# Substitutions in a nanobody against a Rhizobium hemerythrin-like protein

The nanobody covered a mostly helical surface on a hemerythrin-like domain-containing protein from an unclassified Rhizobium. The site comprised the target's N-terminus, a largely hydrophobic helical stretch and part of a helix near the C-terminus. All structures and effects on binding described here were computed by a predictive model, not measured in a laboratory.

Target sequence: MQAVRLIHAGKMALCAELEDIADRLPGNVDELACLSLAERLLPGLRHAHAYEENVLFPLYDQIASYDRASLSTDRLRTEHVADAFFADDITAMLFELGHAGRLRDPETFGFMLRGFFEGLRRHVAFEVEHVAAVIADRTVRSLT

Starting nanobody sequence: EVQLVESGGGLVQAGGSLRLSCVASGITIKNTLLAWYRQPPGNERDWVATILLDIIVTADSVKGRFTVSRDNAKNTLYLQMNSLEPEDTATYYCWDDEEDIWGQGTLVTVSS

In silico complex, binder last:
């Protein structure tokens, strides 16, 4: 399951970059970091979501169907939609911050950033523990 | 040394069928996550299908037309392509997740 490990590591790296920006507010802005992240955040999430929704979740759903597991990936798909909308708002603010060097309300943006990256961390932890781990365990059991 | 070798590509008319093979050596494909990808001319690689155990998932663009199967005795992955369309023209690759290796690819050309 190397592809999903790389995707999850990528999401955690985005969280770390967002956290660094939040920790620097209001006055120690790295404008180039803001612009770079603004260009990569939503495309990076969409790439990860496409793999998860096209490959990972259908694999899990078929395994769960055989095992009568109660977890459905429908909730995770809903979280992807919400995260993409939230990432779009954050992207707009990152472009403003990177171009202007400041925001009118940096405290509110700091709260937005922390809400987003903490939510994304919890989402990744859930996928690791309850989706990726189930698929990996089934594969190991089949080899023995 | 781990290798994947695709074969079976060629020229086919629209509506036709073709079967691709991916022969693996240096690994046993029996319970590994394997996938087919394709790269249309001048474009990036697109995911086509994945197999893990007996579970097969396919891209919406080929669902119902392409089928994946595996022959463990021959250590070979297959892609059966039916009802081919010109948009299916691409170099087709097999990929192994565990070793992160690609085959050299096999070209499929679908003419109108």
């Amino acid at each position: 399951m190397q592809a999903v490990r790389l995707i999850h590591a990528g999401k955690m790296a985005l969280c770390a970059e967002l956290e660094d920006i939040a920790d620097r507010l209001p006055g120690n802005v790295d404008e180039l970091a803001c612009l770079s992240l603004a260009e990569r955040l939503l495309p990076g999430l969409r790439h990860a979501h496409a793999y998860e929704e096209n490959v990972l979740f259908p694999l899990y759903d078929q395994i769960a169907s055989y095992d009568r597991a109660s977890l459905s990936t429908d909730r995770l798909r809903t979280e992807h939609v919400a995260d993409a909308f939230f990432a779009d708002d954050i992207t707009a603010m990152l472009f403003e911050l990177g171009h202007a060097g400041r925001l009118r309300d940096p405290e509110t943006f700091g709260f937005m950033l922390r809400g987003f990256f903490e939510g994304l961390r919890r989402h990744v932890a859930f996928e690791v523990e309850h989706v990726a781990a189930v698929i990996a365990d089934r594969t190991v059991r089949s080899l023995t | 040394e781990v290798q994947l070798v695709e074969s079976g590509g060629g020229l086919v008319q629209a509506g036709g069928s073709l079967r691709l093979s991916c022969v693996a050596s240096g690994i046993t494909i029996k319970n590994t996550l394997l996938a087919w990808y394709r790269q249309p001319p001048g474009n990036e690689r697109d995911w086509v299908a994945t197999i893990l155990l007996d579970i097969i998932v396919t891209a919406d663009s080929v669902k119902g037309r392409f089928t994946v199967s595996r022959d463990n005795a021959k250590n070979t992955l297959y892609l059966q392509m039916n009802s081919l369309e010109p948009e299916d023209t691409a170099t087709y690759y097999c990929w192994d997740d565990e070793e992160d290796i690609w085959g050299q690819g096999t070209l499929v050309t679908v003419s109108s």

Residues are numbered sequentially along each chain, not by an antibody scheme. Initially, binder Trp47 in the framework and Thr50, Leu52, Ile55 and Val57 in CDR2 covered the target from Asn54 to Ile63. Binder Asn31 and Leu53 reached target Leu143 and Ser142, respectively, while Trp95 and Asp97 in CDR3 met the N-terminus. Every substitution was made in the binder, starting from the best design so far, called the parent.

## Leu52Gln/Ile55Leu/Asp97Asn/Asp100Asn

These substitutions moved predicted binding sharply downward. In the parent, Leu52 lay against target Leu59, and Asp97 hydrogen-bonded to the backbone of target Met1, Gln2 and Ala3. The variant could not be placed reliably. Added polarity at 52 or lost charge at 97 may have contributed, but neither was tested alone.

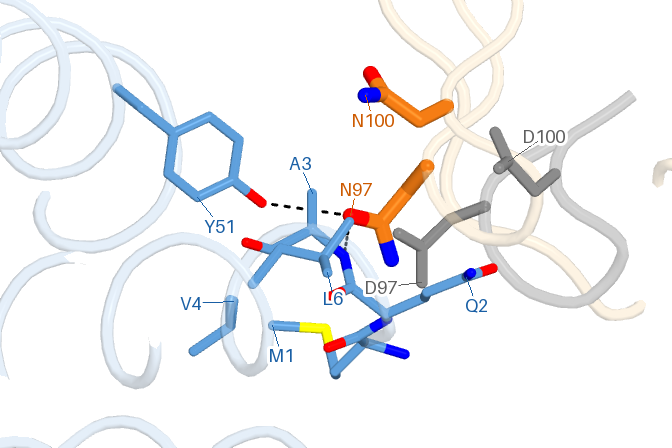
Asp97Asn/Asp100Asn near target Met1, Gln2 and Ala3, with old side chains gray, new ones orange and target residues blue. Throughout, dashed lines are the polar contacts of just the one model drawn; some don't hold up in repeat predictions, and the text doesn't count them.

## Asn31Tyr/Thr32Asp/Asp100Gln

This variant showed enhanced predicted binding and became the parent. Tyr31 kept the contact with target Leu143, added packing against Ser142 and hydrogen-bonded to that serine's backbone. Gln100 reached target Gln2, where aspartate had made no stable contact; position 32 remained without a partner. Longer side chains plausibly extended both edges of the interface, although their contributions were not separated.

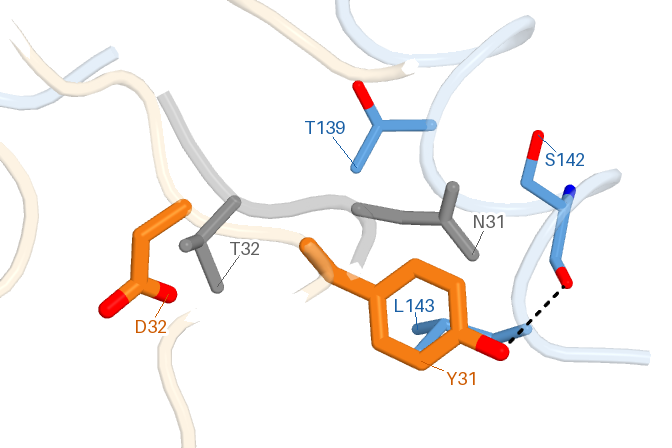
Asn31Tyr/Thr32Asp with target Thr139, Ser142 and Leu143.

## Tyr31Leu/Leu33Pro/Thr50Glu/Ile55Met

This combination was expected to weaken binding greatly, and it yielded no dependable complex. Leucine lacked the hydrogen-bonding group of Tyr31, and glutamate put a charge where Thr50 had touched the hydrophobic target Val55. Proline may also have distorted CDR1.

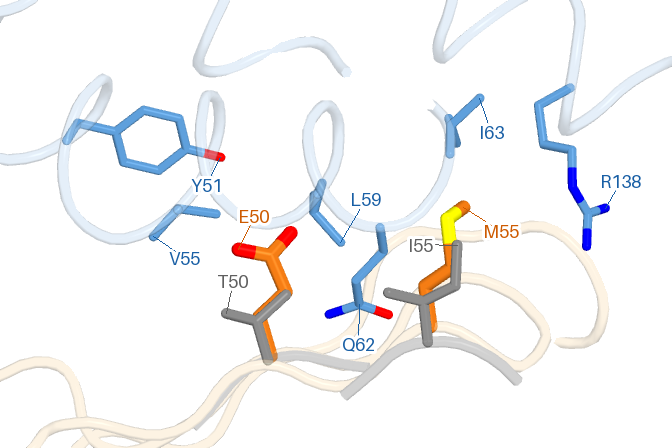
Ile55Met/Thr50Glu with target Val55, Leu59, Gln62 and Ile63.

## Leu52Trp/Ile55His/Ile56Gln/Val57Ala

For predicted binding, this set was strongly detrimental. Trp52 reached beyond target Leu59 to Ile63, Ile135, Arg138 and Thr139. His55 left target Leu59 and formed hydrogen bonds with Gln62 and Arg138. Elsewhere, binder Thr50 lost target Val55, and binder Asp97 exchanged its bond to the Met1 backbone for one to target Tyr51. The bulkier residues may have displaced the nanobody, so that the new contacts did not make a better fit.

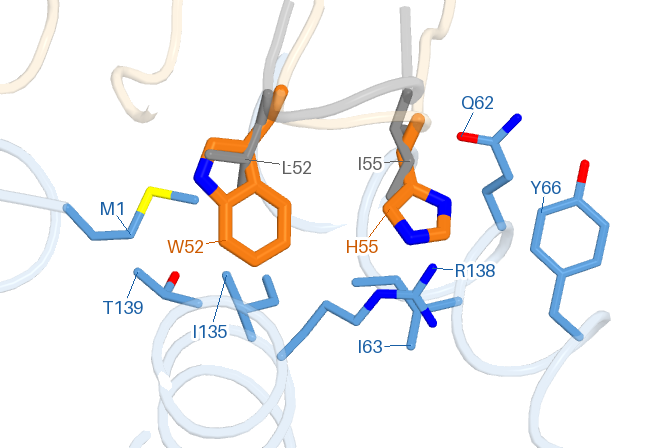
Ile55His/Leu52Trp with target Gln62, Ile63, Tyr66 and Arg138.

## Leu33Ile/Asp54Ile/Ile56Leu

In this variant, modelled recognition of the target was far poorer than in the parent, and no clear binding mode emerged. Binder Asp54 had formed a salt bridge with target Arg138, which isoleucine could not supply. That loss was a plausible but unproven cause, since Leu33 had only grazed the target and Ile56 had bonded to target Gln62 through its backbone.

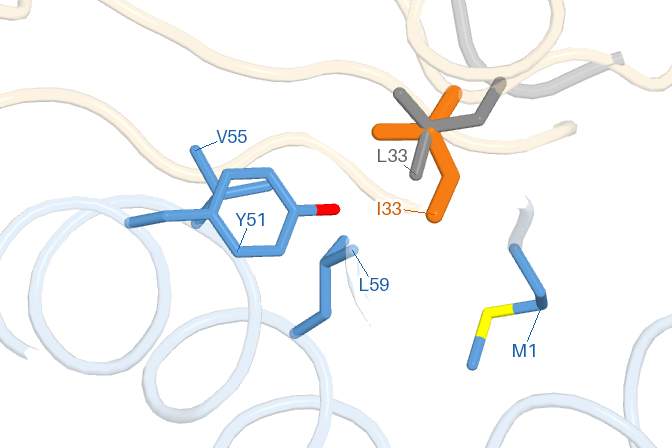
Leu33Ile with target Met1, Tyr51, Val55 and Leu59.

## Tyr31Ser/Leu52Gly/Leu53Thr

Computed binding fell steeply with these substitutions, and the nanobody's position became uncertain. In the parent, Tyr31 had covered target Ser142 and Leu143, Leu52 had met Leu59, and Leu53 had rested on Arg138 and Ser142. Every replacement was smaller, which suggested that too much packing surface had been removed.

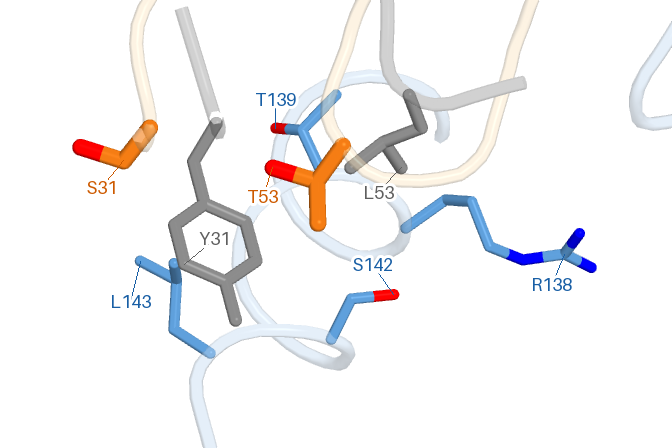
Leu53Thr/Tyr31Ser with target Arg138, Ser142 and Leu143.

## Tyr31Ile/Leu53Gln/Val57Met/Gln100Glu

This variant showed greatly diminished predicted binding. It removed the aromatic ring beside target Leu143, made the contact with Arg138 and Ser142 polar, lengthened the side chain over Pro58 and placed a charge near Gln2. Without a trustworthy complex, these effects could not be told apart.

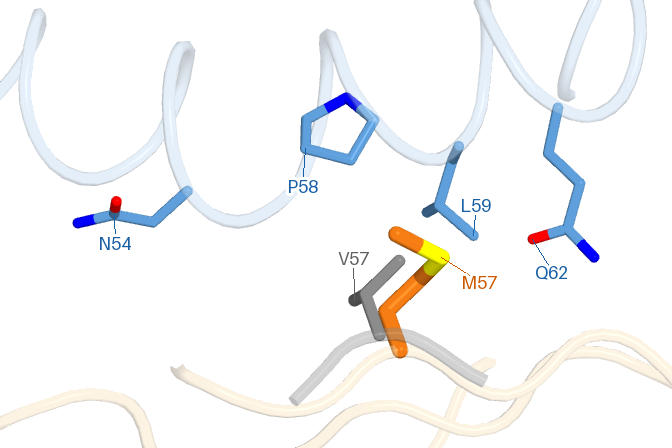
Val57Met with target Asn54, Pro58, Leu59 and Gln62.

## Thr50Asn/Leu53Gln/Glu98Asp

These substitutions were expected to weaken binding severely. Asn50 stayed on target Val55, Gln53 hydrogen-bonded to target Ser142 and the Thr139 backbone, and Asp98 bonded to the target Met1 backbone. However, packing was lost between binder Ile55 and target Leu59, Tyr31 and Ser142, and Asp97 and Gln2. Polar groups must shed water to pair, so the new bonds may have returned too little to offset those losses.

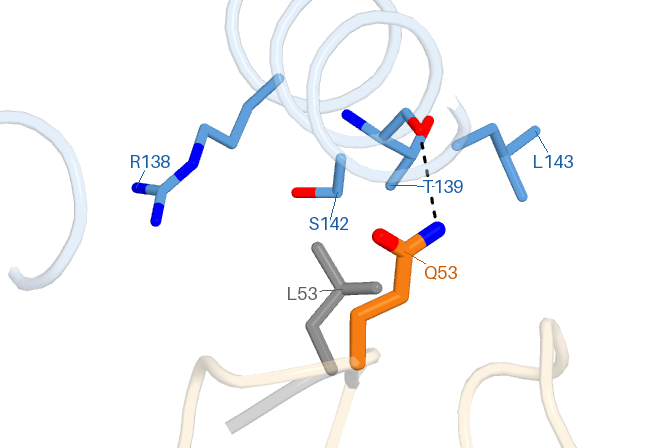
Leu53Gln with target Arg138, Thr139 and Ser142.

## Leu53Pro

As far as predicted binding went, Leu53Pro alone was highly detrimental. Leucine had lain against target Arg138 and Ser142, whereas the variant had no well-defined placement. Proline restricts the backbone and lacks an amide hydrogen, so it probably disturbed CDR2 as well as shortening the side chain's reach.

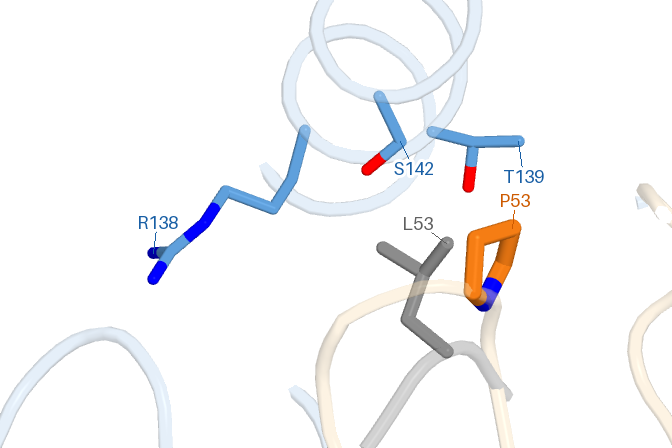
Leu53Pro with target Arg138, Thr139 and Ser142.

## Ile55Leu

In the Ile55Leu variant, predicted recognition improved over the parent, and the substitution was carried forward. Isoleucine had touched target Leu59, Gln62 and Ile63; leucine touched only the hydrophobic Leu59 and Ile63. Moving the branch point away from the backbone may have improved the fit. The result also suggested that the other substitutions accounted for the first variant's decline.

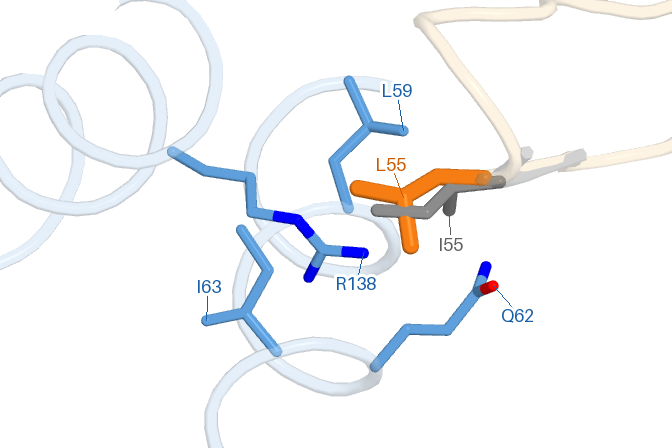
Ile55Leu with target Leu59, Gln62 and Ile63.

## Leu34Met/Leu53Val/Thr58Tyr

This set shifted predicted binding downward. The shorter Val53 retained target Ser142 but no longer reached Arg138, while binder Trp95 gained contact with target Ala3. Binder positions 34 and 58 had no persistent target contact before or after, which made valine the likeliest cause without isolating it.

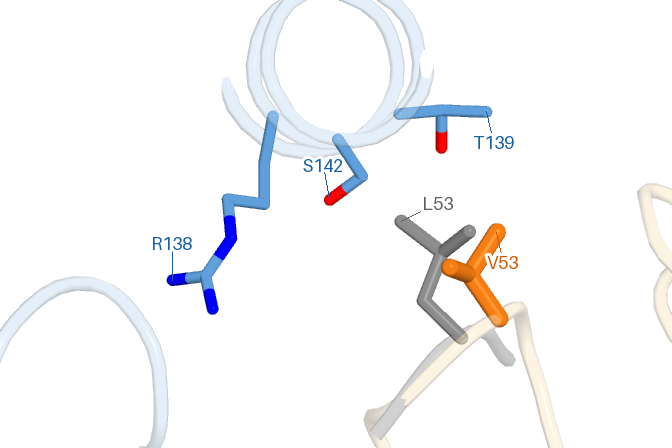
Leu53Val with target Arg138, Thr139 and Ser142.

## Leu55Lys/Glu98Leu/Gln100Pro

Modelled binding was much diminished in this variant, which found no reliable position on the target. Lysine introduced a charge where Leu55 had met target Leu59 and Ile63, probably a poor match for that nonpolar patch. Proline also replaced the glutamine that had touched target Gln2, whereas Glu98 had been only marginally involved.

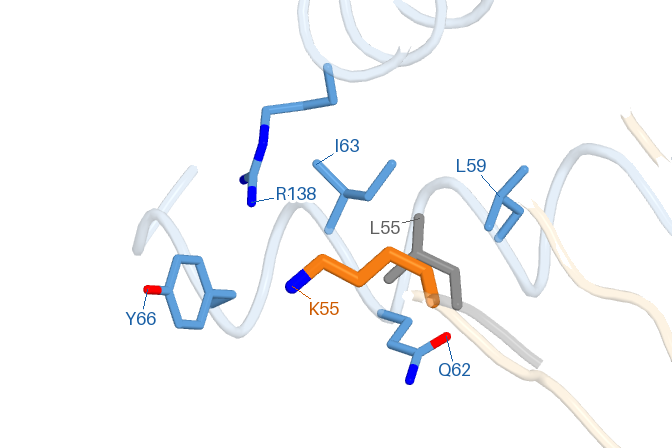
Leu55Lys with target Leu59, Ile63 and Arg138.

## Leu53Phe

Leu53Phe was expected to weaken binding. The ring kept target Ser142 but lay against Thr139 instead of Arg138, and neighbouring binder Leu52 lost its contact with target Leu59. A rigid, bulky group at this edge may have pushed CDR2 away from the hydrophobic centre.

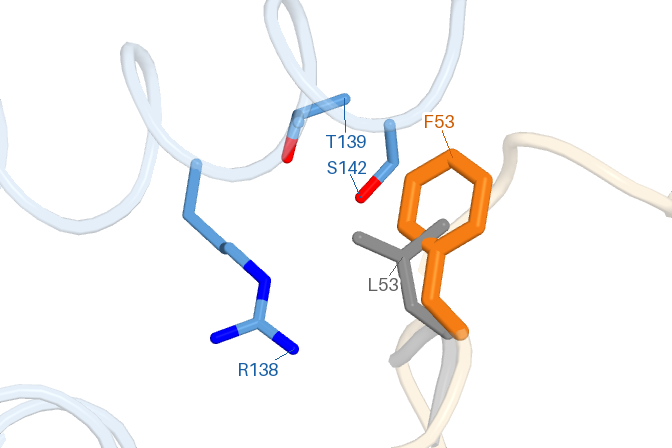
Leu53Phe with target Arg138, Thr139 and Ser142.

## Thr50Tyr/Leu52Asp/Ile56Leu/Asp97Ser

For computed binding, this combination was very detrimental, and the complex was left unresolved. Aspartate brought a charge to the position facing target Leu59, and tyrosine added bulk beside target Val55. Serine removed the carboxylate from the residue that had held the target's N-terminal backbone. Any of these could have contributed.

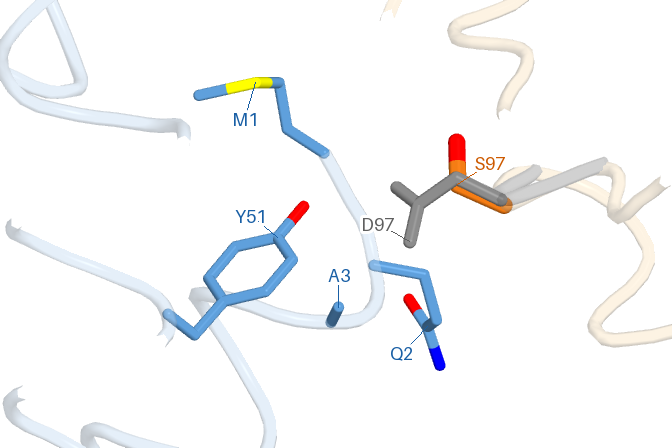
Asp97Ser with target Met1, Gln2 and Ala3, shown with the variant superimposed on the parent's pose.

## Leu52Pro/Leu55Phe/Glu98Asp/Gln100Met

Predicted recognition was far poorer in this variant than in the parent. Both Leu52 and Leu55 had rested on target Leu59, and Gln100 had touched target Gln2. Proline may have bent CDR2 and phenylalanine crowded the patch, but no credible arrangement was available to check either idea.

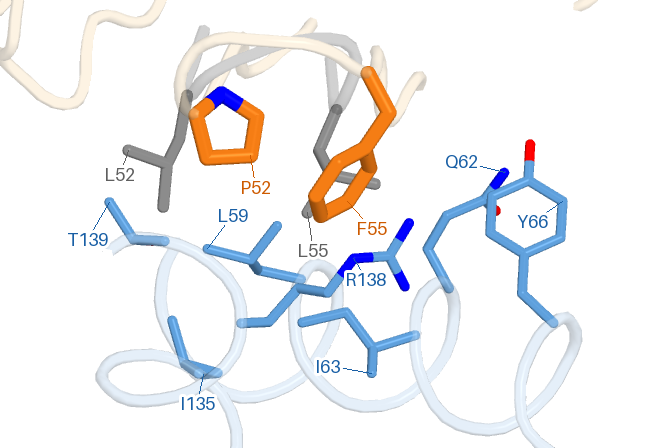
Leu55Phe/Leu52Pro with target Leu59, Ile63 and Arg138.

## Ile56Gln/Val57Pro/Asp97Tyr

Predicted binding dropped sharply with these substitutions. Positions 56 and 57 kept their contacts, but Tyr97 gave up the hydrogen bonds to target Met1, Gln2 and Ala3 and settled against Tyr51 and Val55. Binder Trp47 and Thr50 both lost target Val55, amid other rearrangements. Aromatic packing apparently did not replace the N-terminal anchor, although Pro57 could also have contributed.

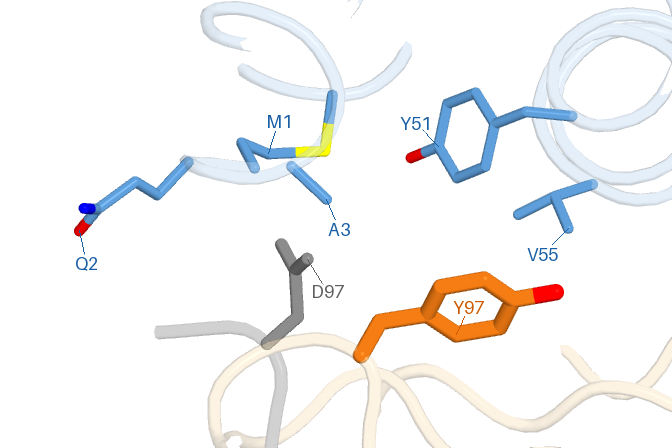
Asp97Tyr with target Met1, Gln2, Ala3, Tyr51 and Val55.

## Leu34Met/Ile56Arg/Val57Thr/Thr58Tyr

This variant showed enhanced computed binding and became the parent. The substituted positions offered no direct explanation: Arg56 kept the backbone hydrogen bond to target Gln62, Thr57 stayed on Pro58 and Leu59, and Met34 and Tyr58 made no lasting contact. Elsewhere, binder Leu33 gained target Val55 and Leu59, and Thr50 moved from Val55 to Leu59, suggesting better seating on the hydrophobic patch. Leu34Met/Thr58Tyr was thus tolerated here, consistent with Leu53Val having caused the earlier decline.

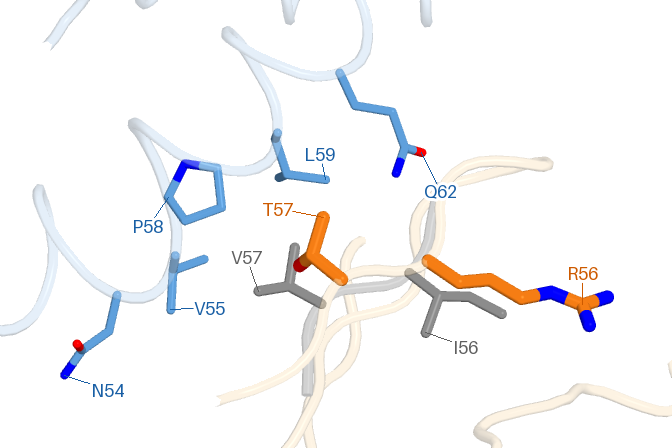
Val57Thr/Ile56Arg with target Pro58, Leu59 and Gln62.

## Leu53Met

Leu53Met was expected to leave binding about as it was, and the parent was retained. Methionine touched target Thr139 in place of Arg138 and Ser142. Those particular contacts therefore seemed less important than an adaptable, nonpolar side chain of roughly leucine's size.

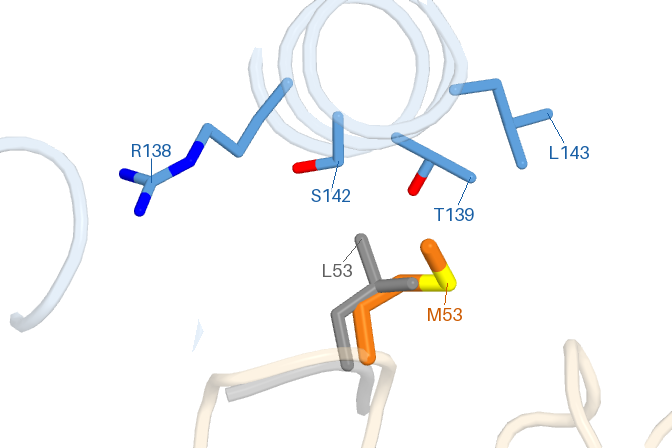
Leu53Met with target Arg138, Thr139 and Ser142.

## The resulting design

The best design carried Asn31Tyr/Thr32Asp/Leu34Met/Ile55Leu/Ile56Arg/Val57Thr/Thr58Tyr/Asp100Gln. Its predicted binding was far better than that of the starting nanobody, and its interface was modelled with confidence.

Final sequence: EVQLVESGGGLVQAGGSLRLSCVASGITIKYDLMAWYRQPPGNERDWVATILLDLRTYADSVKGRFTVSRDNAKNTLYLQMNSLEPEDTATYYCWDDEEQIWGQGTLVTVSS

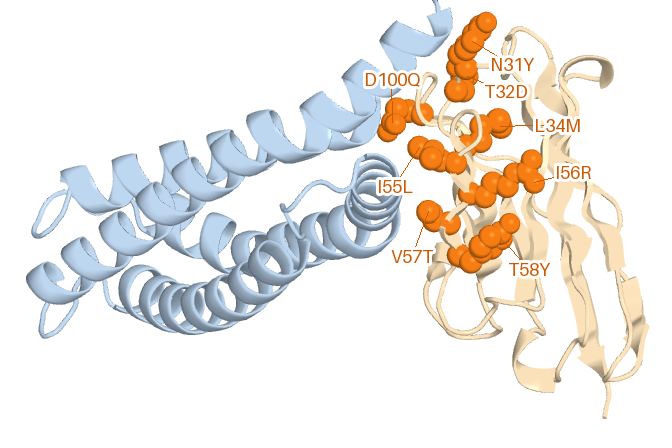
The whole final complex, with the target pale blue, the binder pale orange and side chains that differ from the start as orange spheres.

## What the predictions favored

The predictions favored moderately sized, uncharged side chains around target Val55, Pro58, Leu59 and Ile63. Binder Leu33, Leu52 and Leu55, together with Thr50 and Thr57, converged on target Leu59, with Trp47 alongside on Asn54 and Val55. Leucine in place of isoleucine at binder position 55 was the only gain traced to a single substitution. Position 56 bonded to target Gln62 through its backbone and accommodated isoleucine or arginine.

At the target's N-terminus, the favored arrangement had binder Asp97 hydrogen-bonding to the backbone, supported by packing from Trp95 and Gln100. On the C-terminal helix, it paired binder Asp54 with target Arg138, placed Tyr31 on Leu143 and used leucine or methionine at 53.

The clearest substitutions to avoid were proline and phenylalanine at 53, each tested alone. Combined variants also argued, less directly, against removing Asp54 or Asp97, putting charges or bulky rings at 50, 52 or 55, and trading central hydrophobic packing for extra hydrogen bonds.